# Reading a nanobody interface on a PqqD family protein

A phenylalanine stands out at this binding site, its aromatic ring set in a helix among leucines and a methionine. The site also takes in strands carrying acidic and hydrophobic side chains. The target is a PqqD family protein from Eubacteriales, and the binder is a nanobody. Every structure and binding outcome here is a prediction from a modelled interface, not a measurement.

Target sequence: MKANKDFILREIAGESILLPVGGTAQKMSGLIDLNESGTLLWKRLQEECTERELVEVLLQEYDVDEATAKADVEKFIVRMRENGLIIG

Starting nanobody: QVQLQESGGGLVQPGGSLRLSCAASGFTFSDYNMYWVRQAPEKGLEWVSTIDKNGSKTYYKDSVKGRFTVSRDNAKNTLYLQMNSLKPEDAAQYYCARGNGTREMLYTLKYRGQGTQVTVSS

Numbering runs sequentially along each chain, with no antibody scheme. At the start, the binder's CDR3 pairs its backbone with target Leu31, Asp33 and Asn35, while CDR1, CDR2 and framework residues meet the target from Arg10 to Leu19. Each variant is made from, and compared with, the template, meaning the best design so far.

## 1. Position 107

Problem: What does asparagine in place of Tyr107 do in the binder's CDR3?

Solution: The variant is predicted to bind about as well, so the template stays. Tyrosine's packing against target Asp33 is lost, but the backbone hydrogen bond survives, suggesting that the ring adds little.

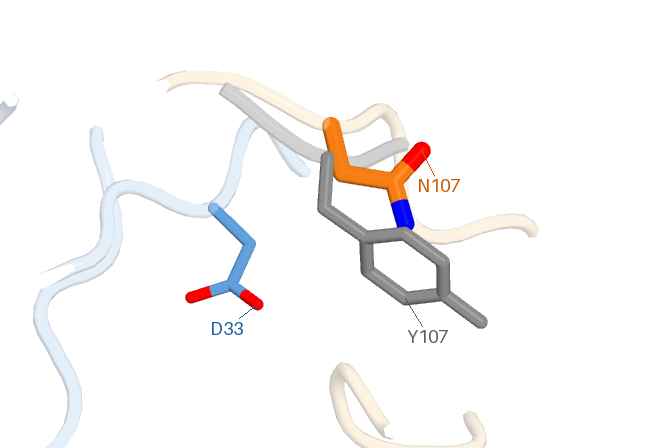
Asparagine in place of Tyr107 beside target Asp33, with the old side chain gray, the new one orange and the target blue. Only one of the repeated predictions is pictured each time, with dashes for its possible hydrogen bonds; the text goes by what most predictions agree on, which may be fewer bonds.

## 2. Position 100

Problem: How does histidine in place of Asn100 fare in CDR3?

Solution: It is predicted to bind more weakly. Asn100 rests against target Asp33 and bonds through its backbone to target Glu15. The variant has no reliable modelled position, perhaps because the larger ring fits poorly.

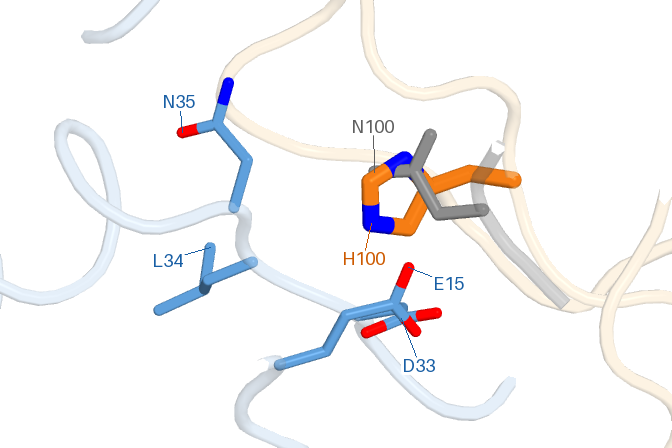
Histidine in place of Asn100, with target Glu15, Asp33 and Asn35.

## 3. Positions 103 and 106

Problem: CDR3 receives asparagine in place of Arg103 and isoleucine in place of Leu106. What follows?

Solution: This variant is predicted to bind more tightly and becomes the template. Binder position 103 keeps its backbone bond to target Asn35. Isoleucine, like leucine, lies against target Ile32, Leu34, Phe76, Arg79 and Met80. The unchanged contacts do not explain the gain, and neither swap can be credited alone.

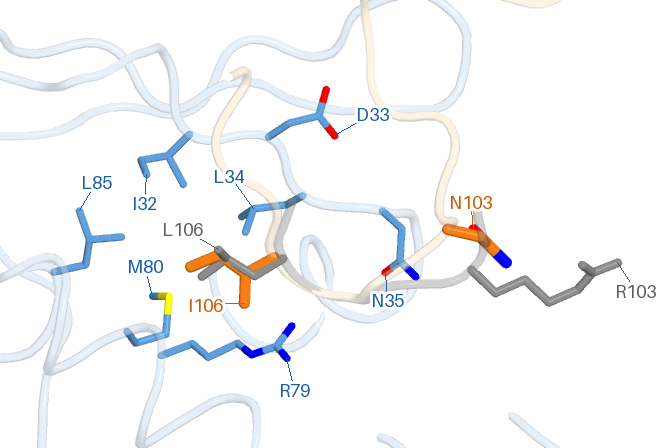
Asparagine in place of Arg103 and isoleucine in place of Leu106, with target Ile32, Asn35 and Met80.

## 4. Position 105

Problem: What is the effect of proline in place of Met105 in CDR3?

Solution: The design is predicted to bind far worse. Methionine nestles among target Ser37, Gly38, Leu41, Leu58, Asp72 and Phe76, and its backbone pairs with target Asn35. The variant cannot be placed confidently. Proline is short, rigid and lacks an amide hydrogen, so it probably compromises both roles.

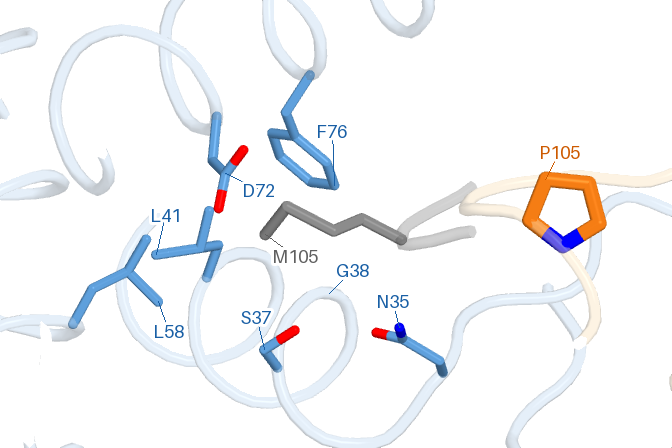
Proline in place of Met105, laid onto the template's pose, with target Asn35, Leu41 and Phe76.

## 5. Position 109

Problem: Late in CDR3, what comes of valine in place of Leu109?

Solution: The variant is predicted to bind better, and valine is carried forward. It keeps the backbone bond and packing with target Leu31 but loses touch with target Asp33. Elsewhere, binder Asp62 gains a salt bridge to target Arg10, while binder Asn33 and Tyr35 lose hydrogen bonds to target Glu15. The smaller side chain may let the nanobody settle differently.

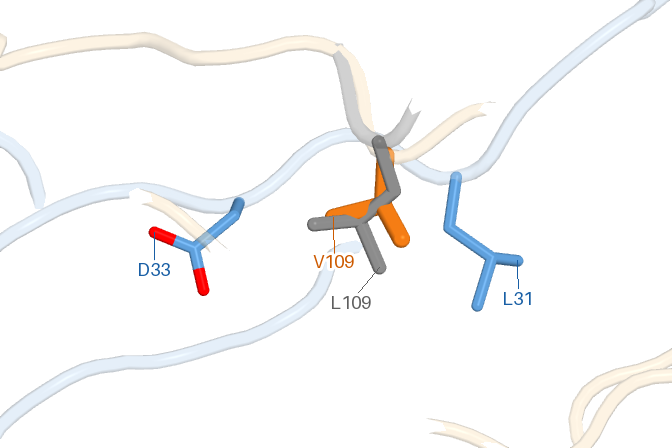
Valine in place of Leu109, with target Leu31 and Asp33.

## 6. Positions 107 and 108

Problem: How does CDR3 respond to arginine in place of Tyr107 and isoleucine in place of Thr108?

Solution: Binding is predicted to be far weaker. Arginine keeps the backbone bond to target Asp33 without tyrosine's packing. Isoleucine touches target Gly30, as threonine does, and adds target Ile32 and Asn83. However, binder Asp62 loses its salt bridge and binder Asn103 its bond to target Asn35, so the new contacts may come with a less favorable seating.

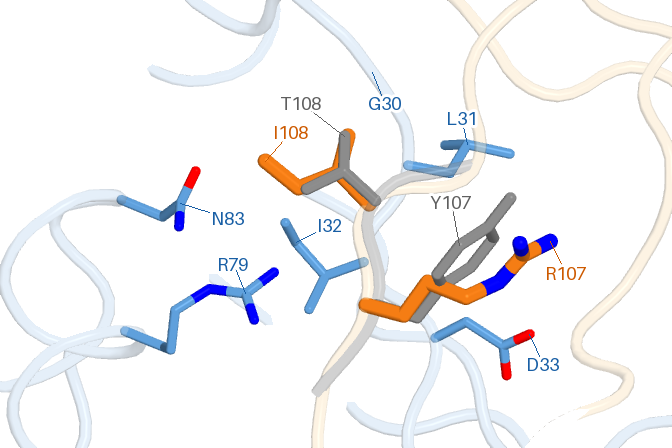
Arginine in place of Tyr107 and isoleucine in place of Thr108, with target Gly30, Ile32, Asp33 and Asn83.

## 7. Positions 106 and 109

Problem: What happens with glycine in place of Ile106 and methionine in place of Val109, both in CDR3?

Solution: The pair is predicted to bind far worse, and no dependable pose emerges. Glycine removes the side chain covering target Ile32, Leu34 and Met80, while methionine lengthens the one beside target Leu31. Lost hydrophobic packing is a plausible cause, but the swaps are not separated.

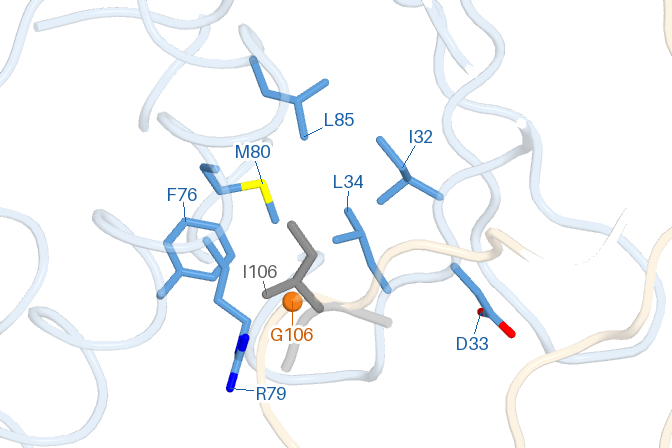
Glycine in place of Ile106, with target Ile32, Leu34, Phe76 and Met80.

## 8. Positions 105 and 108

Problem: CDR3 takes glutamine in place of Met105 and valine in place of Thr108. How does it compare?

Solution: It is predicted to bind much more weakly. Glutamine keeps target Asn35 and Phe76 and hydrogen-bonds to target Ser37, but gives up target Gly38, Leu41, Leu58 and Asp72. Valine shifts contact from target Gly30 to Ile32. A polar amide may be a poor substitute for methionine among leucines, though valine could share the blame.

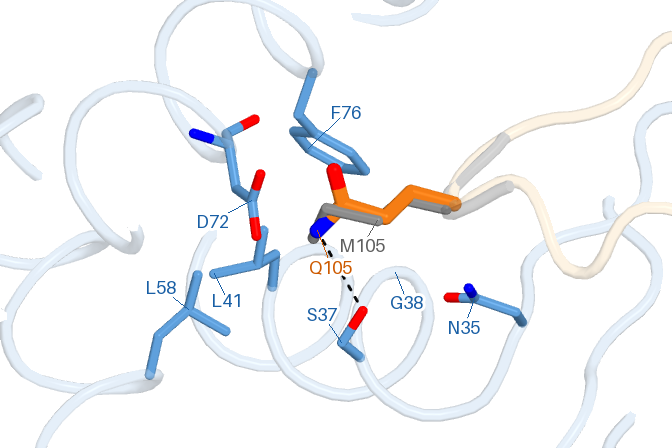
Glutamine in place of Met105, with target Ser37, Leu41, Leu58 and Phe76.

## 9. Positions 50 and 106

Problem: What results from leucine in place of Thr50 in CDR2 and proline in place of Ile106 in CDR3?

Solution: Far worse binding is predicted, with the variant's placement uncertain. In the template, Thr50 touches target Ile12, and Ile106 covers a largely hydrophobic patch while bonding through its backbone to target Arg79. Leucine might crowd the first site, or proline distort the loop at the second.

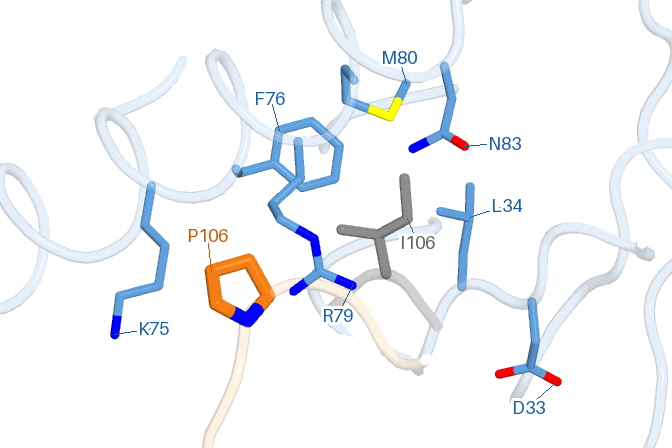
Proline in place of Ile106, laid onto the template's pose, with target Leu34, Phe76 and Arg79.

## 10. Position 107

Problem: What does arginine in place of Tyr107 do on its own?

Solution: The variant is predicted to bind worse. Arginine keeps the backbone bond and trades ring packing for salt bridges with target Glu15 and Asp33. Binder Tyr35 switches its hydrogen bond from target Asp33 to Glu15. These contacts do not readily explain the decline. The larger drop in variant 6 suggests that isoleucine at binder position 108 adds a cost there.

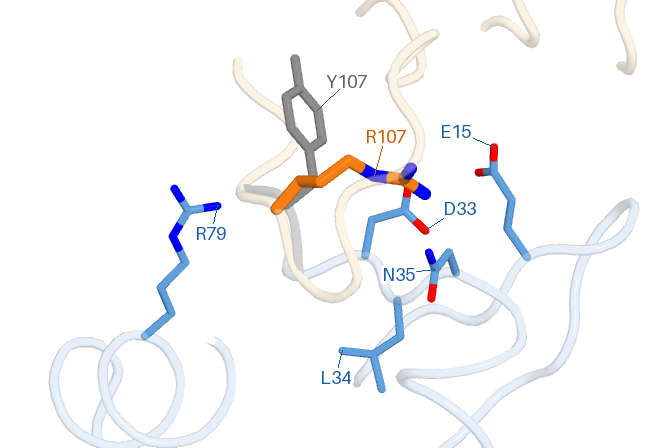
Arginine in place of Tyr107, with target Glu15 and Asp33.

## 11. Positions 57, 59 and 104

Problem: CDR2 gets aspartate in place of Lys57 and phenylalanine in place of Tyr59, and CDR3 gets asparagine in place of Glu104. What is the outcome?

Solution: This design is predicted to bind far more weakly. Phenylalanine still covers target Ile12 and Ala13 but lacks the hydroxyl that bonds to the latter's backbone. Asparagine keeps the backbone bond to target Asn35 but loses glutamate's salt bridge to target Arg79. Binder position 57 makes no lasting contact either way. The lost polar links may matter, although no swap is isolated.

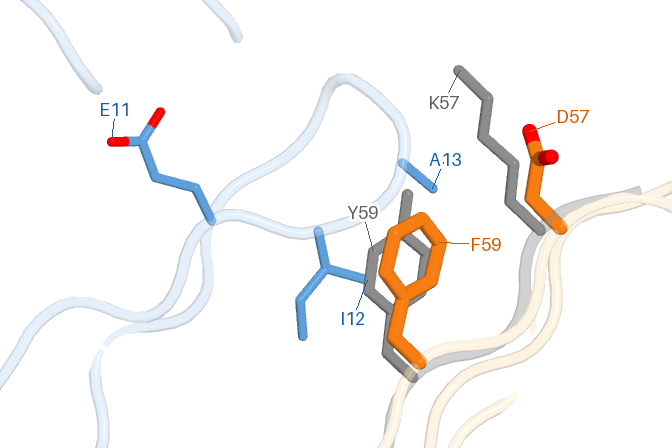
Aspartate in place of Lys57 and phenylalanine in place of Tyr59, with target Glu11, Ile12 and Ala13.

## 12. Positions 50, 105 and 107

Problem: Across CDR2 and CDR3, how do leucine in place of Thr50, tyrosine in place of Met105 and lysine in place of Tyr107 fare?

Solution: Together they are predicted to bind much worse, and the model finds no trustworthy arrangement. The original residues meet target Ile12, the pocket by target Phe76, and target Asp33, respectively. Tyrosine may be too bulky for methionine's pocket, but any of the swaps could contribute.

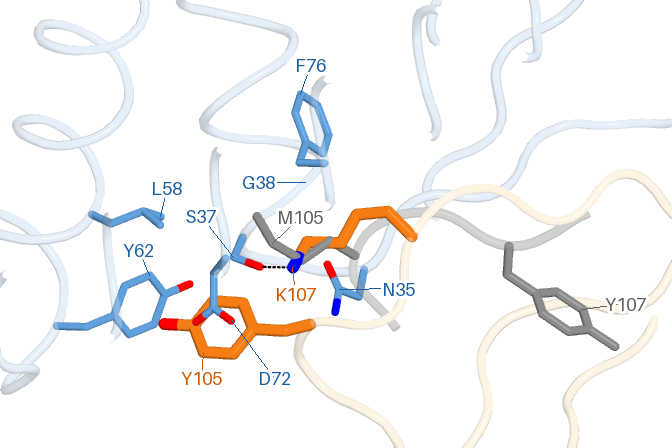
Tyrosine in place of Met105 and lysine in place of Tyr107, with target Asn35, Leu58 and Phe76.

## 13. Position 59

Problem: In CDR2, what follows from asparagine in place of Tyr59?

Solution: The variant is predicted to bind far worse. Tyrosine covers target Ile12 and Ala13 and bonds to the Ala13 backbone, whereas asparagine only grazes target Arg10, Glu11 and Ile12. Binder Leu45, Trp47 and Tyr60 also lose contacts, despite new hydrogen bonds elsewhere. In this template, the tyrosine appears to help seat the neighboring framework.

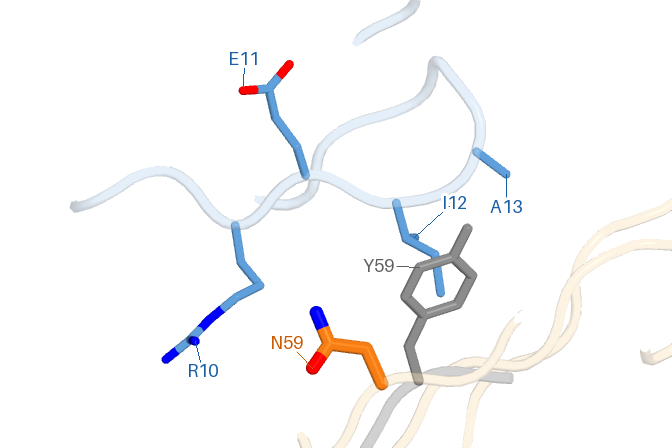
Asparagine in place of Tyr59, with target Arg10 through Ala13.

## 14. Positions 104 and 105

Problem: What if CDR3 carries proline in place of Glu104 and proline in place of Met105?

Solution: Much weaker binding is predicted, without a convincing pose. Both original residues bond through their backbones to target Asn35, while glutamate pairs with target Arg79 and methionine fills its pocket. Variant 4 shows that proline at binder position 105 suffices for a large predicted loss, so its neighbor's share is unknown.

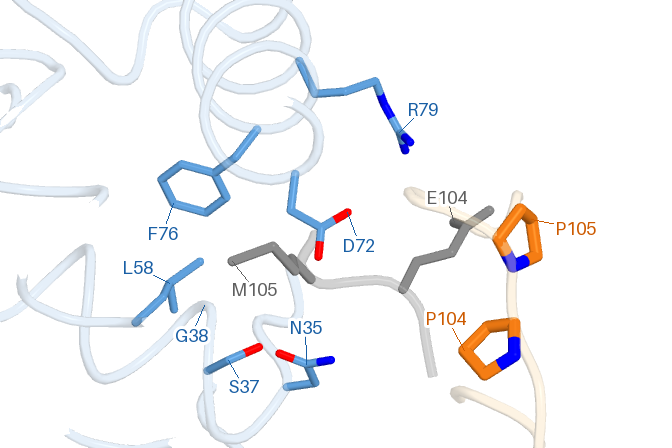
Prolines in place of Glu104 and Met105, laid onto the template's pose, with target Asn35, Phe76 and Arg79.

## 15. Positions 59, 102 and 107

Problem: Across CDR2 and CDR3, how do asparagine in place of Tyr59, glycine in place of Thr102 and arginine in place of Tyr107 fare?

Solution: The combination is predicted to bind more tightly and becomes the template. Glycine makes a backbone bond to target Asn35, where threonine has no stable contact. Arginine keeps the backbone bond and packing with target Asp33 and adds a salt bridge to it. Asparagine again only brushes the target, but binder Lys57 now meets target Ile12.

The asparagine and arginine swaps are each unfavorable alone, so context matters. Glycine's flexibility may let CDR3 accommodate them, though that swap is never tested by itself.

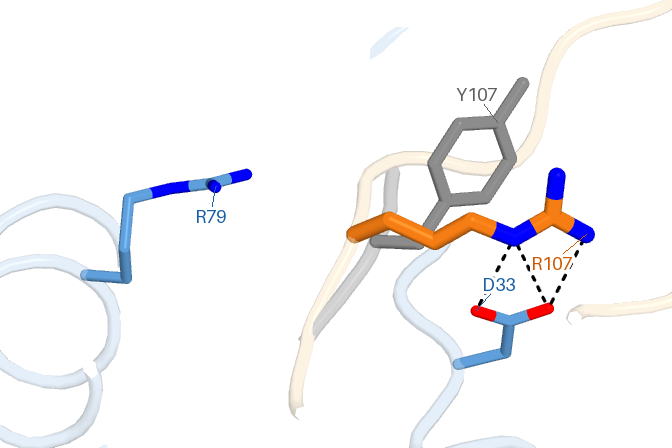
Arginine in place of Tyr107, with target Asp33 and Arg79.

## 16. Position 52

Problem: What does serine in place of Asp52 do in CDR2?

Solution: Predicted binding is about the same, and the template is retained. Aspartate skims target Ile12 and Ala13, and serine skims only Ile12. Binder Asn33 gains a bond to the target Ile12 backbone, while binder Tyr35 loses target Ile17. Such a peripheral position seems to accept either residue.

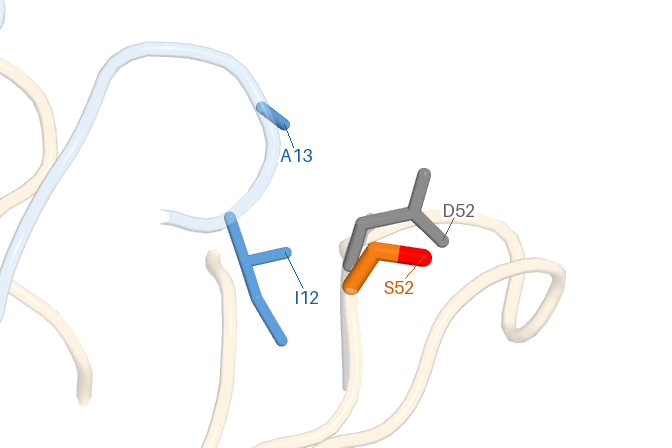
Serine in place of Asp52, with target Ile12 and Ala13.

## What the target wants

The best design is variant 15, predicted to bind far better than the start. It carries Asn103 and Ile106 from variant 3, Val109 from variant 5, and its own Asn59, Gly102 and Arg107.

Final sequence: QVQLQESGGGLVQPGGSLRLSCAASGFTFSDYNMYWVRQAPEKGLEWVSTIDKNGSKTNYKDSVKGRFTVSRDNAKNTLYLQMNSLKPEDAAQYYCARGNGGNEMIRTVKYRGQGTQVTVSS

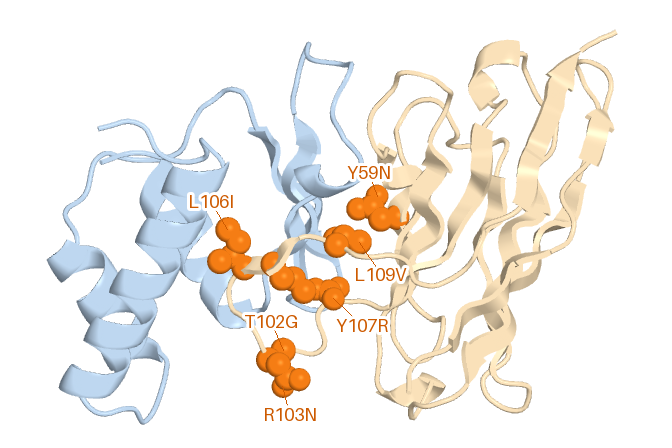
The final complex, with the target pale blue, the binder pale orange and side chains that differ from the start as orange spheres.

The predictions favor a CDR3 whose backbone at positions 105, 107 and 109 pairs with target Asn35, Asp33 and Leu31. Along that stretch, they favor flexible, hydrophobic methionine at 105 for the pocket by target Phe76, a branched aliphatic residue at 106, and compact valine at 109. Asparagine is preferred to histidine at binder position 100. Binder Tyr35, Trp47 and Thr50 supply packing on the target's strands, and binder Asp62 pairs with target Arg10.

Other preferences are conditional. Arginine at binder position 107 and asparagine at 59 are favored only in the combination with Gly102; as single swaps, both fall behind tyrosine. The predictions disfavor variants with proline at binder positions 104 to 106, glutamine or tyrosine at 105, glycine at 106, or hydrophobic replacements for Thr50 and Thr108, although most of that evidence comes from combined swaps. An added salt bridge or extra packing does not by itself ensure tighter predicted binding.